The target is an AMP-binding enzyme from Pseudomonadaceae, possibly a single domain of it.

Target sequence (residues unprefixed): MRRIDGVQDAAVRLQGEGDEACLVGYVETRAEGAPGRVQIRRALHLSLPHYMIPSRIVLLESLPKTPSGKIDRKRLPEPA

Starting antibody Fv (heavy chain H:, light chain L:, each numbered sequentially): VH: EVQLQQSGAELVRPGALVKLSCKASGFTSTYYGMHWVKQRPEQGLELIGWIYDPLDITIYDPKFQDKASITADTSSNTAYLQLSSLTSEDTAVYYCARVGRHYIKYWGQGTTLTVSS VL: DIKMTQSPSSMSASLGESVTITCKASRDISKYLSWYQQKPWKSPKTLIYYTDRLEDGVPSRFSGSGSGQDYSLTISSLESDDTATYYCLQLYSPLPTFGSGTKLELK

A model of the two together, with the target as the first chain:
Amino acid sequence: MRRIDGVQDAAVRLQGEGDEACLVGYVETRAEGAPGRVQIRRALHLSLPHYMIPSRIVLLESLPKTPSGKIDRKRLPEPA
Amino acid sequence: EVQLQQSGAELVRPGALVKLSCKASGFTSTYYGMHWVKQRPEQGLELIGWIYDPLDITIYDPKFQDKASITADTSSNTAYLQLSSLTSEDTAVYYCARVGRHYIKYWGQGTTLTVSS
Amino acid sequence: DIKMTQSPSSMSASLGESVTITCKASRDISKYLSWYQQKPWKSPKTLIYYTDRLEDGVPSRFSGSGSGQDYSLTISSLESDDTATYYCLQLYSPLPTFGSGTKLELK
Repeated sequence: MRRIDGVQDAAVRLQGEGDEACLVGYVETRAEGAPGRVQIRRALHLSLPHYMIPSRIVLLESLPKTPSGKIDRKRLPEPA
Repeated sequence: EVQLQQSGAELVRPGALVKLSCKASGFTSTYYGMHWVKQRPEQGLELIGWIYDPLDITIYDPKFQDKASITADTSSNTAYLQLSSLTSEDTAVYYCARVGRHYIKYWGQGTTLTVSS
Repeated sequence: DIKMTQSPSSMSASLGESVTITCKASRDISKYLSWYQQKPWKSPKTLIYYTDRLEDGVPSRFSGSGSGQDYSLTISSLESDDTATYYCLQLYSPLPTFGSGTKLELK
């Protein structure tokens, strides 16, 4: 996938169960002028099929990390 | 020329662990999603799950959540399916399948796994 | 999970006939549905994507239709080479699911 300006890192998690399950994207942005949720989703639509695109985007200043420096998915916040 | 080449047939004992591979070649990008599909003898197709490595996305059917682990190695264009605690129910042909741009378009040749006492 | 109810489970038909296979989704899938053909001992082959778009190299006697929850694959002018099992797949939700398959045999 192409890099989106102002995005430092990202992770995706499946939320919910059954036929109500959806993808939640967690996007690390740090700089002024960072892209909003709509802009990020639009960029993803250029390179990903529909079912792989998160239905919700949560913007964070930093993603939680494990001691090894990898994204700690267990510490990702609940979407609003 | 686009190609998905899967690892060879496996004959294993119950309780063992196996790791199947699927190498992609001829694609213009290494970042398209890869799916794993199970087909038991004389049965239909079941999606195990899929991976999109650039965003660290891995999605599993709940039936396979405790059975399967899907990983990828972007540097070698290879996706992996690891199956644990094997039983006779795991005897099947396993396919990898990849999106072209929007839909599952490319299929590997399949890997036959036989779990036998 | 979105359940895909495919029917019939099997059928026989004669050369030159037309047959229709159906898939019903447990919810609206907005035309995100593909059809696959699988011959014995072979990998599945993509026939149709996004309900009615024919994959390159697939004969035009294969056609798809549908919307909402109801979808169909029609094979006209059946040939012996069409003996296969056909599957639908929904690609609407983050967890795609297959129909149970339809075995087609030529008399």

All structures and effects on binding here are computed predictions, not measurements.

## Design 1: H:H35F, L:Y32L

H:H35 hydrogen-bonds to target Y51, and L:Y32 rests against the neighbouring H50. The variant with H:H35F and L:Y32L behaves as a poorer predicted binder than the start, which remains the current lead. No reliable binding geometry emerges. Phenylalanine cannot make the histidine's hydrogen bond, a plausible cost, but either edit could be responsible.

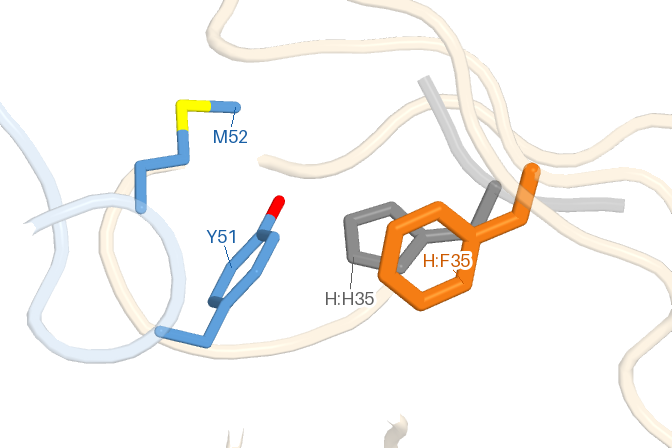
H:H35F beside Y51 and M52, with the old side chain gray, the new one orange and target residues blue. Throughout, dashed lines are the polar contacts of just the one model drawn; the discussion ignores those that don't recur across predictions.

## Design 2: H:I104R, L:L91A

H:I104 only grazes Y51, while L:L91 packs against it. With H:I104R and L:L91A, the binder is predicted to hold the target about as firmly, and neither edit is kept. H:R104 finds no lasting partner. L:A91 still touches Y51 and makes a backbone hydrogen bond to H50. Elsewhere, H:H35 packs against Y51 and H:R101 engages L46 and S47, but these extra contacts bring no net benefit.

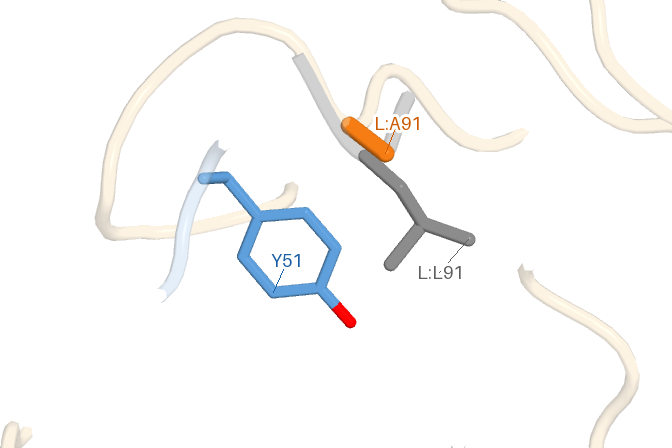
L:L91A beside target Y51.

## Design 3: L:Y32R, L:P96E

L:Y32 lies against H50 and L:P96 against Y51. Under L:Y32R and L:P96E, predicted binding is far worse, so the current lead stands. The antibody can no longer be placed with confidence. Putting charges against these two target rings may cost too much in shed water, though the edits' shares cannot be separated.

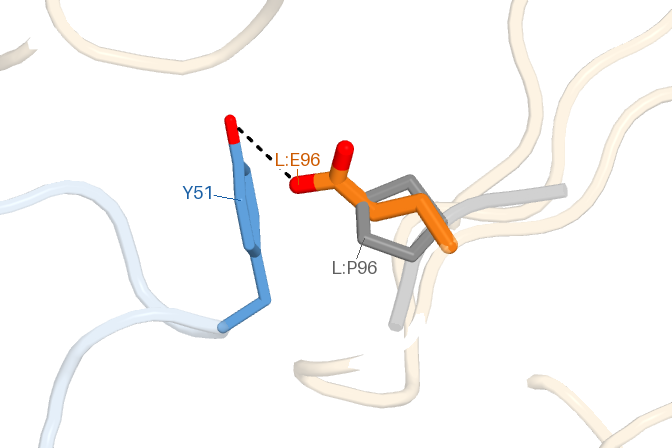
L:P96E beside target Y51.

## Design 4: H:R101T, L:L95R

H:R101, in CDR-H3, brushes L46, L48 and P49, while L:L95, in CDR-L3, has no consistent contact. Together, H:R101T and L:L95R give a gain in predicted affinity, and this design becomes the current lead.

L:R95 now packs against L14, and H:T101 only skims L48 and P49. H:L55 gains contact with V12, while L:D1 loses its backbone hydrogen bond with G18. The arginine's long aliphatic stem may help cover L14, or removing a charge near nonpolar target residues may be what helps.

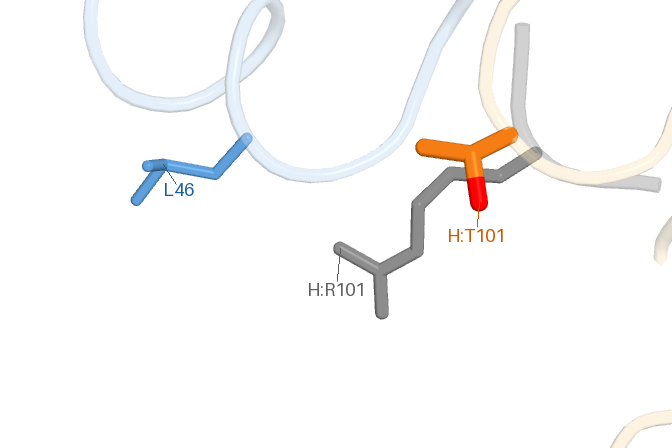
H:R101T beside target L46.

## Design 5: L:L91F

Next is L:L91F, which enlarges a CDR-L3 side chain touching Y51. The predicted call is essentially no effect on binding, and leucine stays. Phenylalanine keeps the Y51 contact, and H:V99 picks up P49. This position seems tolerant of different nonpolar sizes, consistent with the alanine in design 2.

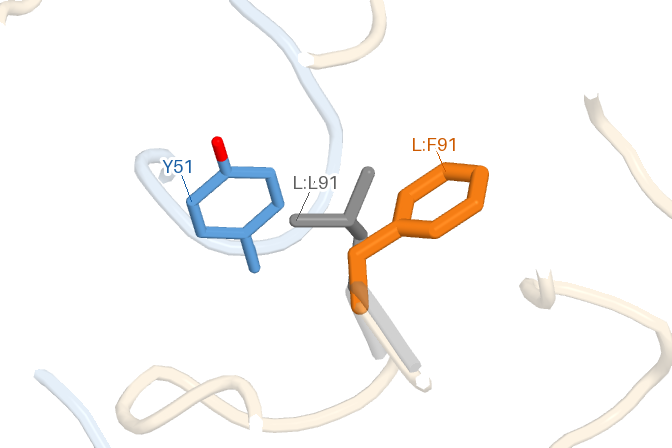
L:L91F beside target Y51.

## Design 6: H:L55I, L:P96Y

H:L55 touches M1 and V12 and makes a backbone hydrogen bond to R73; L:P96 sits against Y51. Given H:L55I and L:P96Y, the variant is expected to fall far short of the current lead, and both edits are dropped. No dependable complex forms. Tyrosine may crowd Y51 or reshape a loop that proline held, while isoleucine's branch near the backbone may disturb CDR-H2.

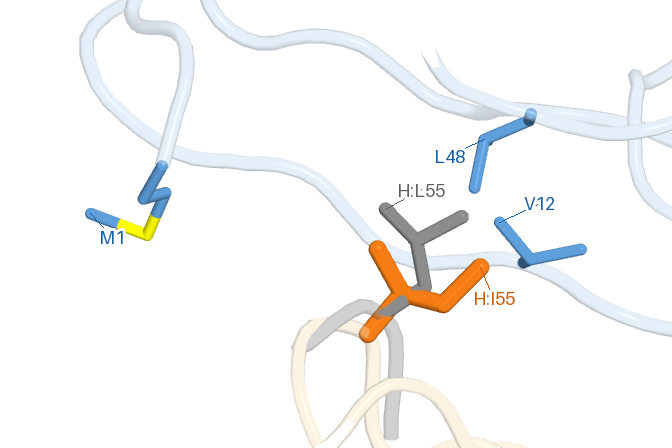
H:L55I with target M1, V12 and L48.

## Design 7: H:H35A, H:D56W

H:H35 hydrogen-bonds to Y51. H:D56 meets R73 through a salt bridge, packing and a backbone hydrogen bond. The variant with H:H35A and H:D56W is modelled as a severely compromised binder and is set aside. Its position on the target is uncertain. Neither replacement can reproduce the original side chain's polar interaction, so either loss, or the bulk of tryptophan, could explain the drop.

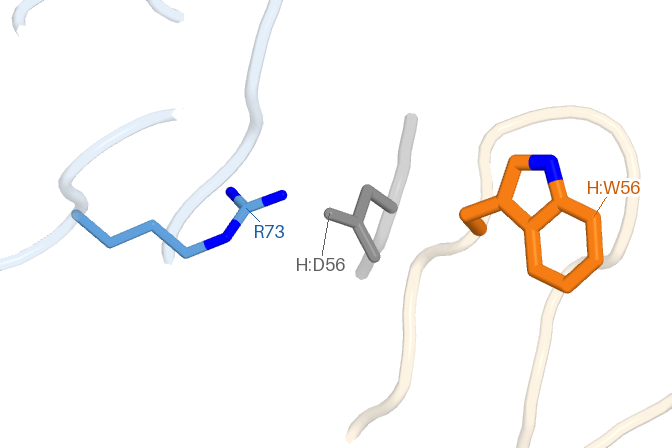
H:D56W beside target R73.

## Design 8: H:Y52D

H:Y52, in CDR-H2, leans on L48. With H:Y52D, the binder is predicted to hold the target much less firmly, so tyrosine stays. The aspartate forms a salt bridge with R41 and the antibody shifts, separating H:W50 from L23, H:L55 from V12 and H:I59 from L14. The new charge pair apparently cannot repay that loss of hydrophobic packing.

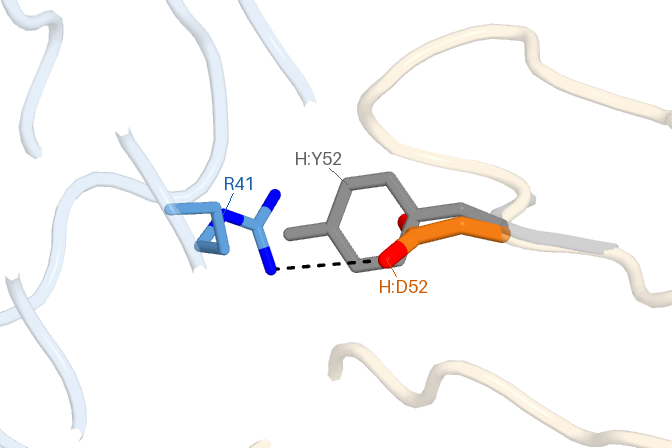
H:Y52D with target R41, the old binder overlaid on the new pose.

## Design 9: H:P54V, L:R27S

H:P54 makes glancing contact with R2. L:R27 hydrogen-bonds to the D19 backbone and forms a salt bridge with E20. Under H:P54V and L:R27S, computed binding is worse, and the current lead is unchanged.

H:V54 still only grazes R2, and L:S27 has no stable contact, although H:V99 gains P49. Serine is probably too short to reach the acidic loop, but losing proline's constraint on CDR-H2 could also matter.

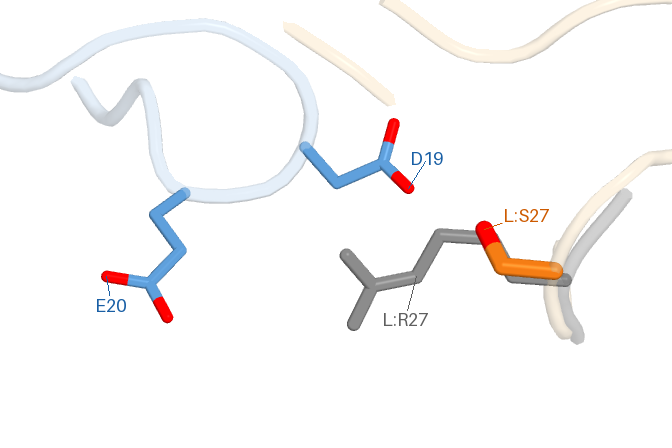
L:R27S with target D19 and E20.

## Design 10: L:R27K, L:Y32E

In CDR-L1, L:R27 engages D19 and E20, and L:Y32 covers H50. The pair L:R27K and L:Y32E shows no appreciable change in predicted affinity and is not carried forward.

Lysine preserves the hydrogen bond and salt bridge and also packs against D19, as suits another long, positive side chain. L:E32 hardly reaches H50, L:D1 loses a backbone hydrogen bond to D19, and H:V99 gains P49. The L:Y32 ring appears dispensable, at least in this combination.

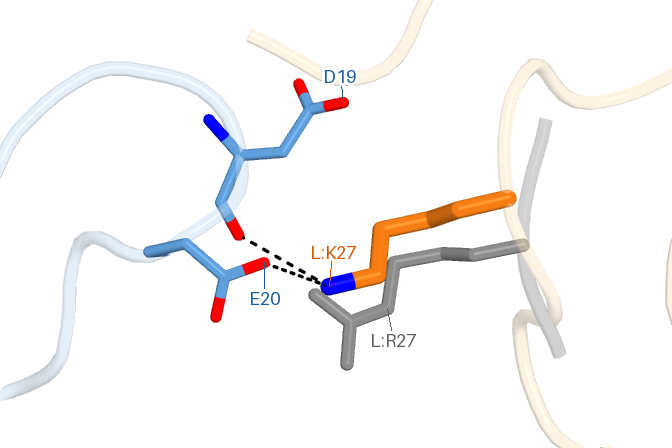
L:R27K with target D19 and E20.

## Design 11: H:I59L

H:I59L swaps in an isomer at a position packed against L14 and L23. The predicted call is sharply reduced binding, and isoleucine is retained. Leucine only skims both partners, and contacts vanish between H:W50 and Y51, H:L55 and V12, and L:D1 and D19. Since size and hydrophobicity hardly change, the position of the branch is the likely cause.

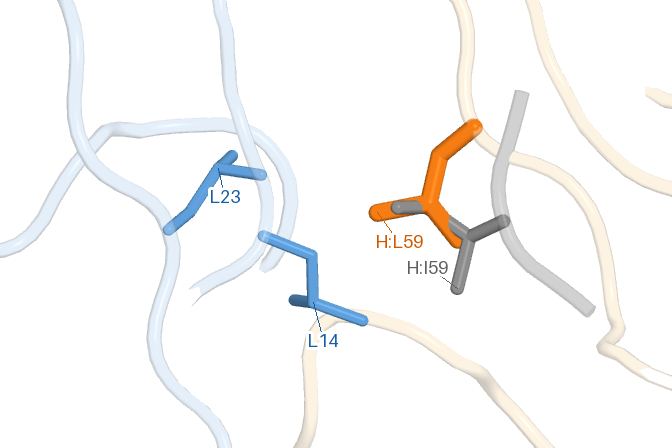
H:I59L with target L14 and L23.

## Design 12: H:I57V

H:I57, also in CDR-H2, contacts V12 and L23. Given H:I57V, the variant is expected to surpass the current lead in binding, and it takes over.

Valine keeps V12 and gives up L23. H:L55 now makes a backbone-to-backbone hydrogen bond with V12 and H:V99 packs against P49, while L:I2 loses a backbone hydrogen bond to D19. Trimming a methyl group may let the loop settle close enough to pair with the target's strand.

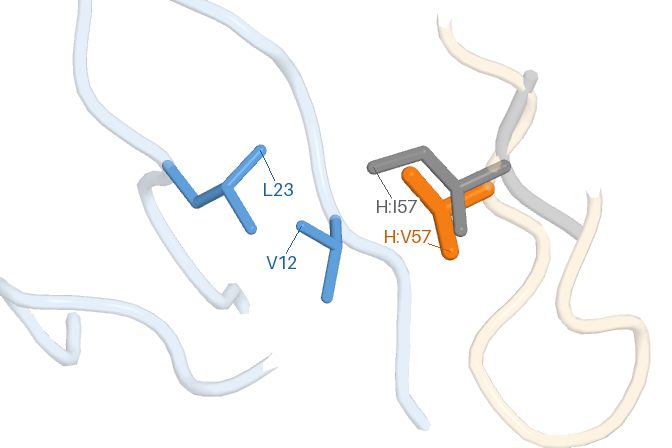
H:I57V with target V12 and L23.

## Design 13: L:S93D

L:S93, in CDR-L3, has only marginal contact with Y51. Variant L:S93D behaves in prediction as a binder roughly equivalent to the current lead and is not adopted. Aspartate touches Y51 just as lightly, so its charge probably stays in solvent, with little to gain or lose.

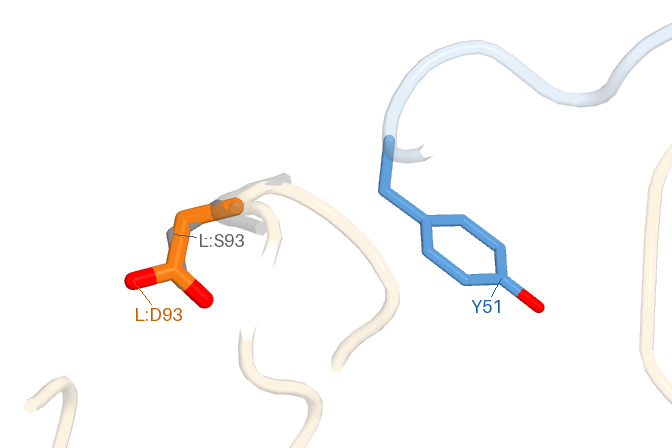
L:S93D beside target Y51.

## Design 14: H:W50E

H:W50 spans L23 on a target strand and Y51 and M52 on a helix. With H:W50E, the binder's predicted hold is far weaker, and tryptophan stays. No convincing bound arrangement remains. Glutamate presumably fails to cover this broad hydrophobic surface and puts a charge where it is costly to bury.

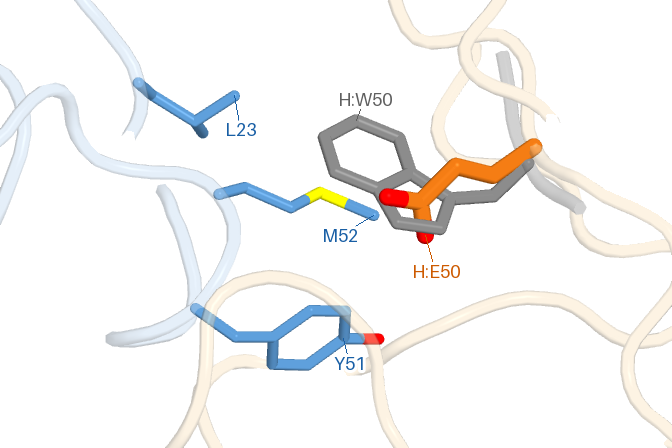
H:W50E with target L23, Y51 and M52, the variant overlaid on the earlier design's pose.

## Design 15: H:Y52V, L:R95Y

H:Y52 rests on L48 and L:R95 on L14. Under H:Y52V and L:R95Y, modelled binding is much worse, and both are discarded.

H:V52 touches L48 and M52, while L:Y95 keeps L14 and hydrogen-bonds to the G18 backbone. H:Y31 gains R3 and S47, and H:H35 gains M52. However, H:W50 loses Y51, and H:L55 loses both its packing and its backbone pairing with V12. Those losses seem to outweigh the additions. Design 8 casts suspicion on removing H:Y52, but this pair does not isolate it.

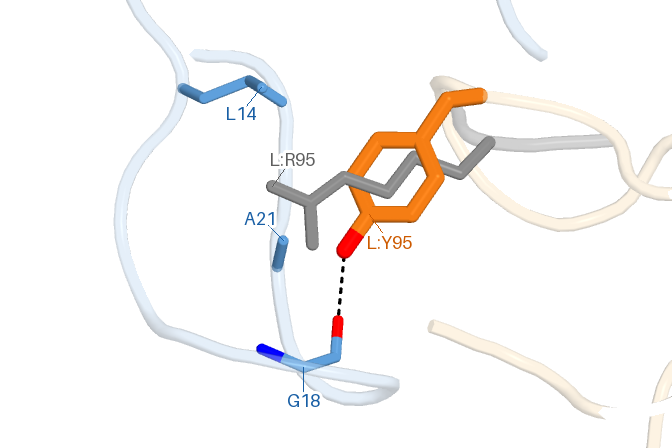
L:R95Y with target L14, G18 and A21.

## Design 16: L:R27H

In the current lead, L:R27 hydrogen-bonds to the D19 backbone. Variant L:R27H yields about the same predicted affinity, so arginine remains. Histidine makes its own hydrogen bond to D19, and L:Y92 exchanges its backbone hydrogen bond to H50 for packing. A polar link to D19 may be enough here, without a full positive charge.

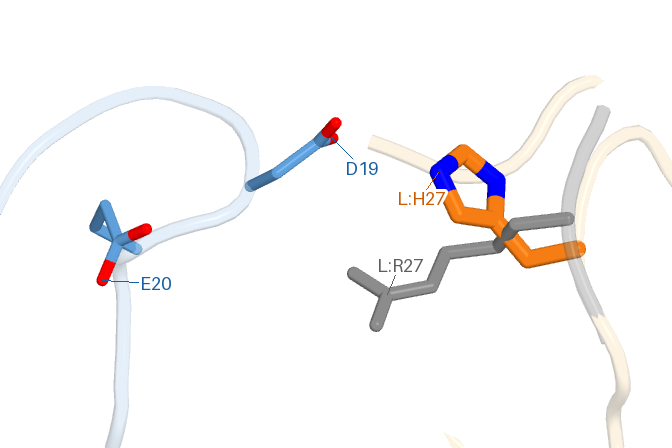
L:R27H with target D19 and E20.

## Design 17: H:D56H, H:G100D

H:D56 touches A11 and meets R73 with a salt bridge and a backbone hydrogen bond; H:G100 has no regular target partner. For H:D56H with H:G100D, the predicted call is enhanced binding, and the design becomes the current lead.

H:H56 gives up the salt bridge but keeps A11 and the backbone bond to R73, adding a hydrogen bond to D9 and packing against I71. Histidine may suit this mixed acidic and nonpolar patch better than aspartate. H:D100 stays out of contact, though an indirect effect on CDR-H3 cannot be excluded.

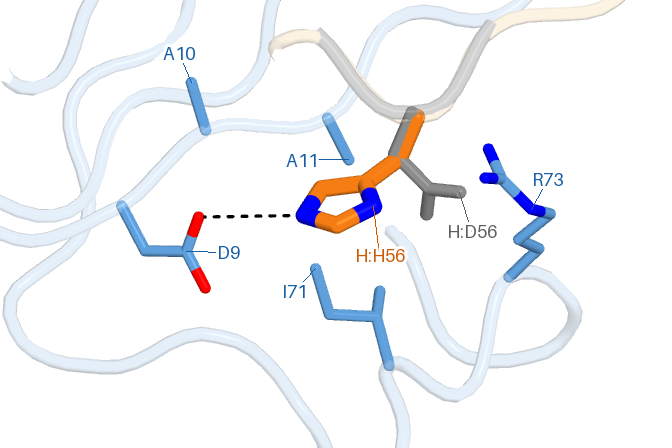
H:D56H with target D9, A10, A11, I71 and R73.

## Design 18: H:L55I

H:L55 packs against V12 and pairs with its backbone. Given H:L55I, the variant is expected to fall short of the current lead, and leucine is kept. Isoleucine preserves both interactions and adds M1 and A10, but H:H56 loses A11 and L:D1 loses its backbone hydrogen bond to D19. Branching near the backbone may nudge the neighbouring histidine out of place. This edit could also have contributed to the larger drop in design 6, although the background differs.

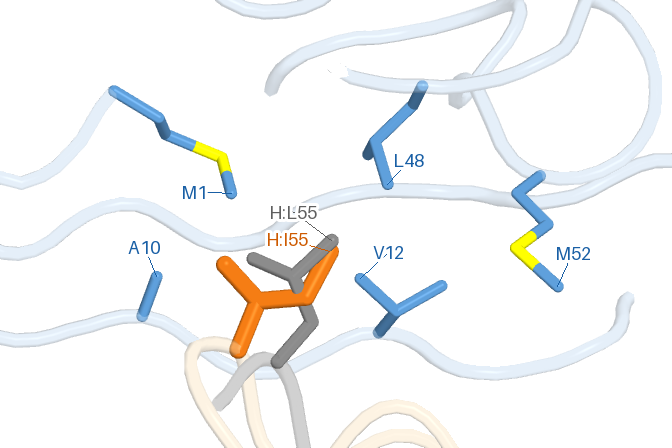
H:L55I with target M1, A10, V12, L48 and M52.

## Final design

The best overall is design 17, which carries H:D56H, H:I57V, H:G100D, H:R101T and L:L95R. It is predicted to bind far better than the start, and its interface is modelled with confidence.

Final sequence: VH: EVQLQQSGAELVRPGALVKLSCKASGFTSTYYGMHWVKQRPEQGLELIGWIYDPLHVTIYDPKFQDKASITADTSSNTAYLQLSSLTSEDTAVYYCARVDTHYIKYWGQGTTLTVSS VL: DIKMTQSPSSMSASLGESVTITCKASRDISKYLSWYQQKPWKSPKTLIYYTDRLEDGVPSRFSGSGSGQDYSLTISSLESDDTATYYCLQLYSPRPTFGSGTKLELK

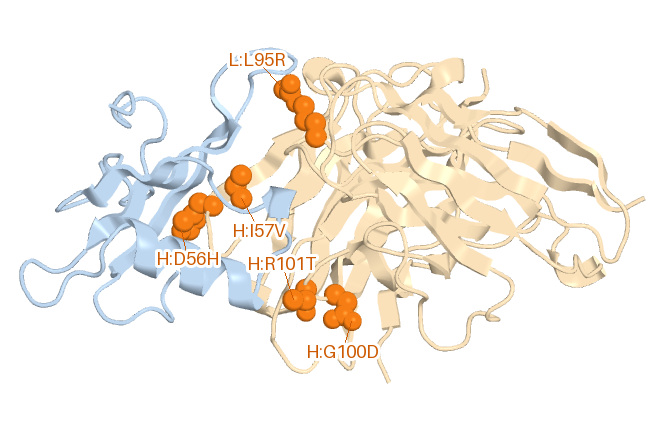
The final complex, with the target pale blue, the binder pale orange and side chains that differ from the start as orange spheres.

## What this target wants

The predictions favor a closely fitted hydrophobic surface on CDR-H2: tryptophan at H:50 over L23, Y51 and M52, tyrosine at H:52 against L48, and isoleucine at H:59 against L14 and L23. Along V12, they prefer leucine at H:55, with its backbone paired to the strand, and the smaller valine at H:57.

Around Y51, they favor keeping the hydrogen-bonding H:H35 and the compact L:P96, although both were only changed alongside other edits. L:91 accepts nonpolar side chains of varied size, and the untested L:P94 covers L14, C22 and L23. At L:27, arginine, lysine or histidine can reach D19. Histidine at H:56, meeting D9, A11 and I71, and arginine at L:95, against L14, are each favored as part of a pair of edits.

The predictions argue against acidic replacements for the aromatics at H:50 and H:52, and against treating leucine and isoleucine as interchangeable. They also disfavor new contacts that come at the expense of the packing on V12, L14, L23 and Y51.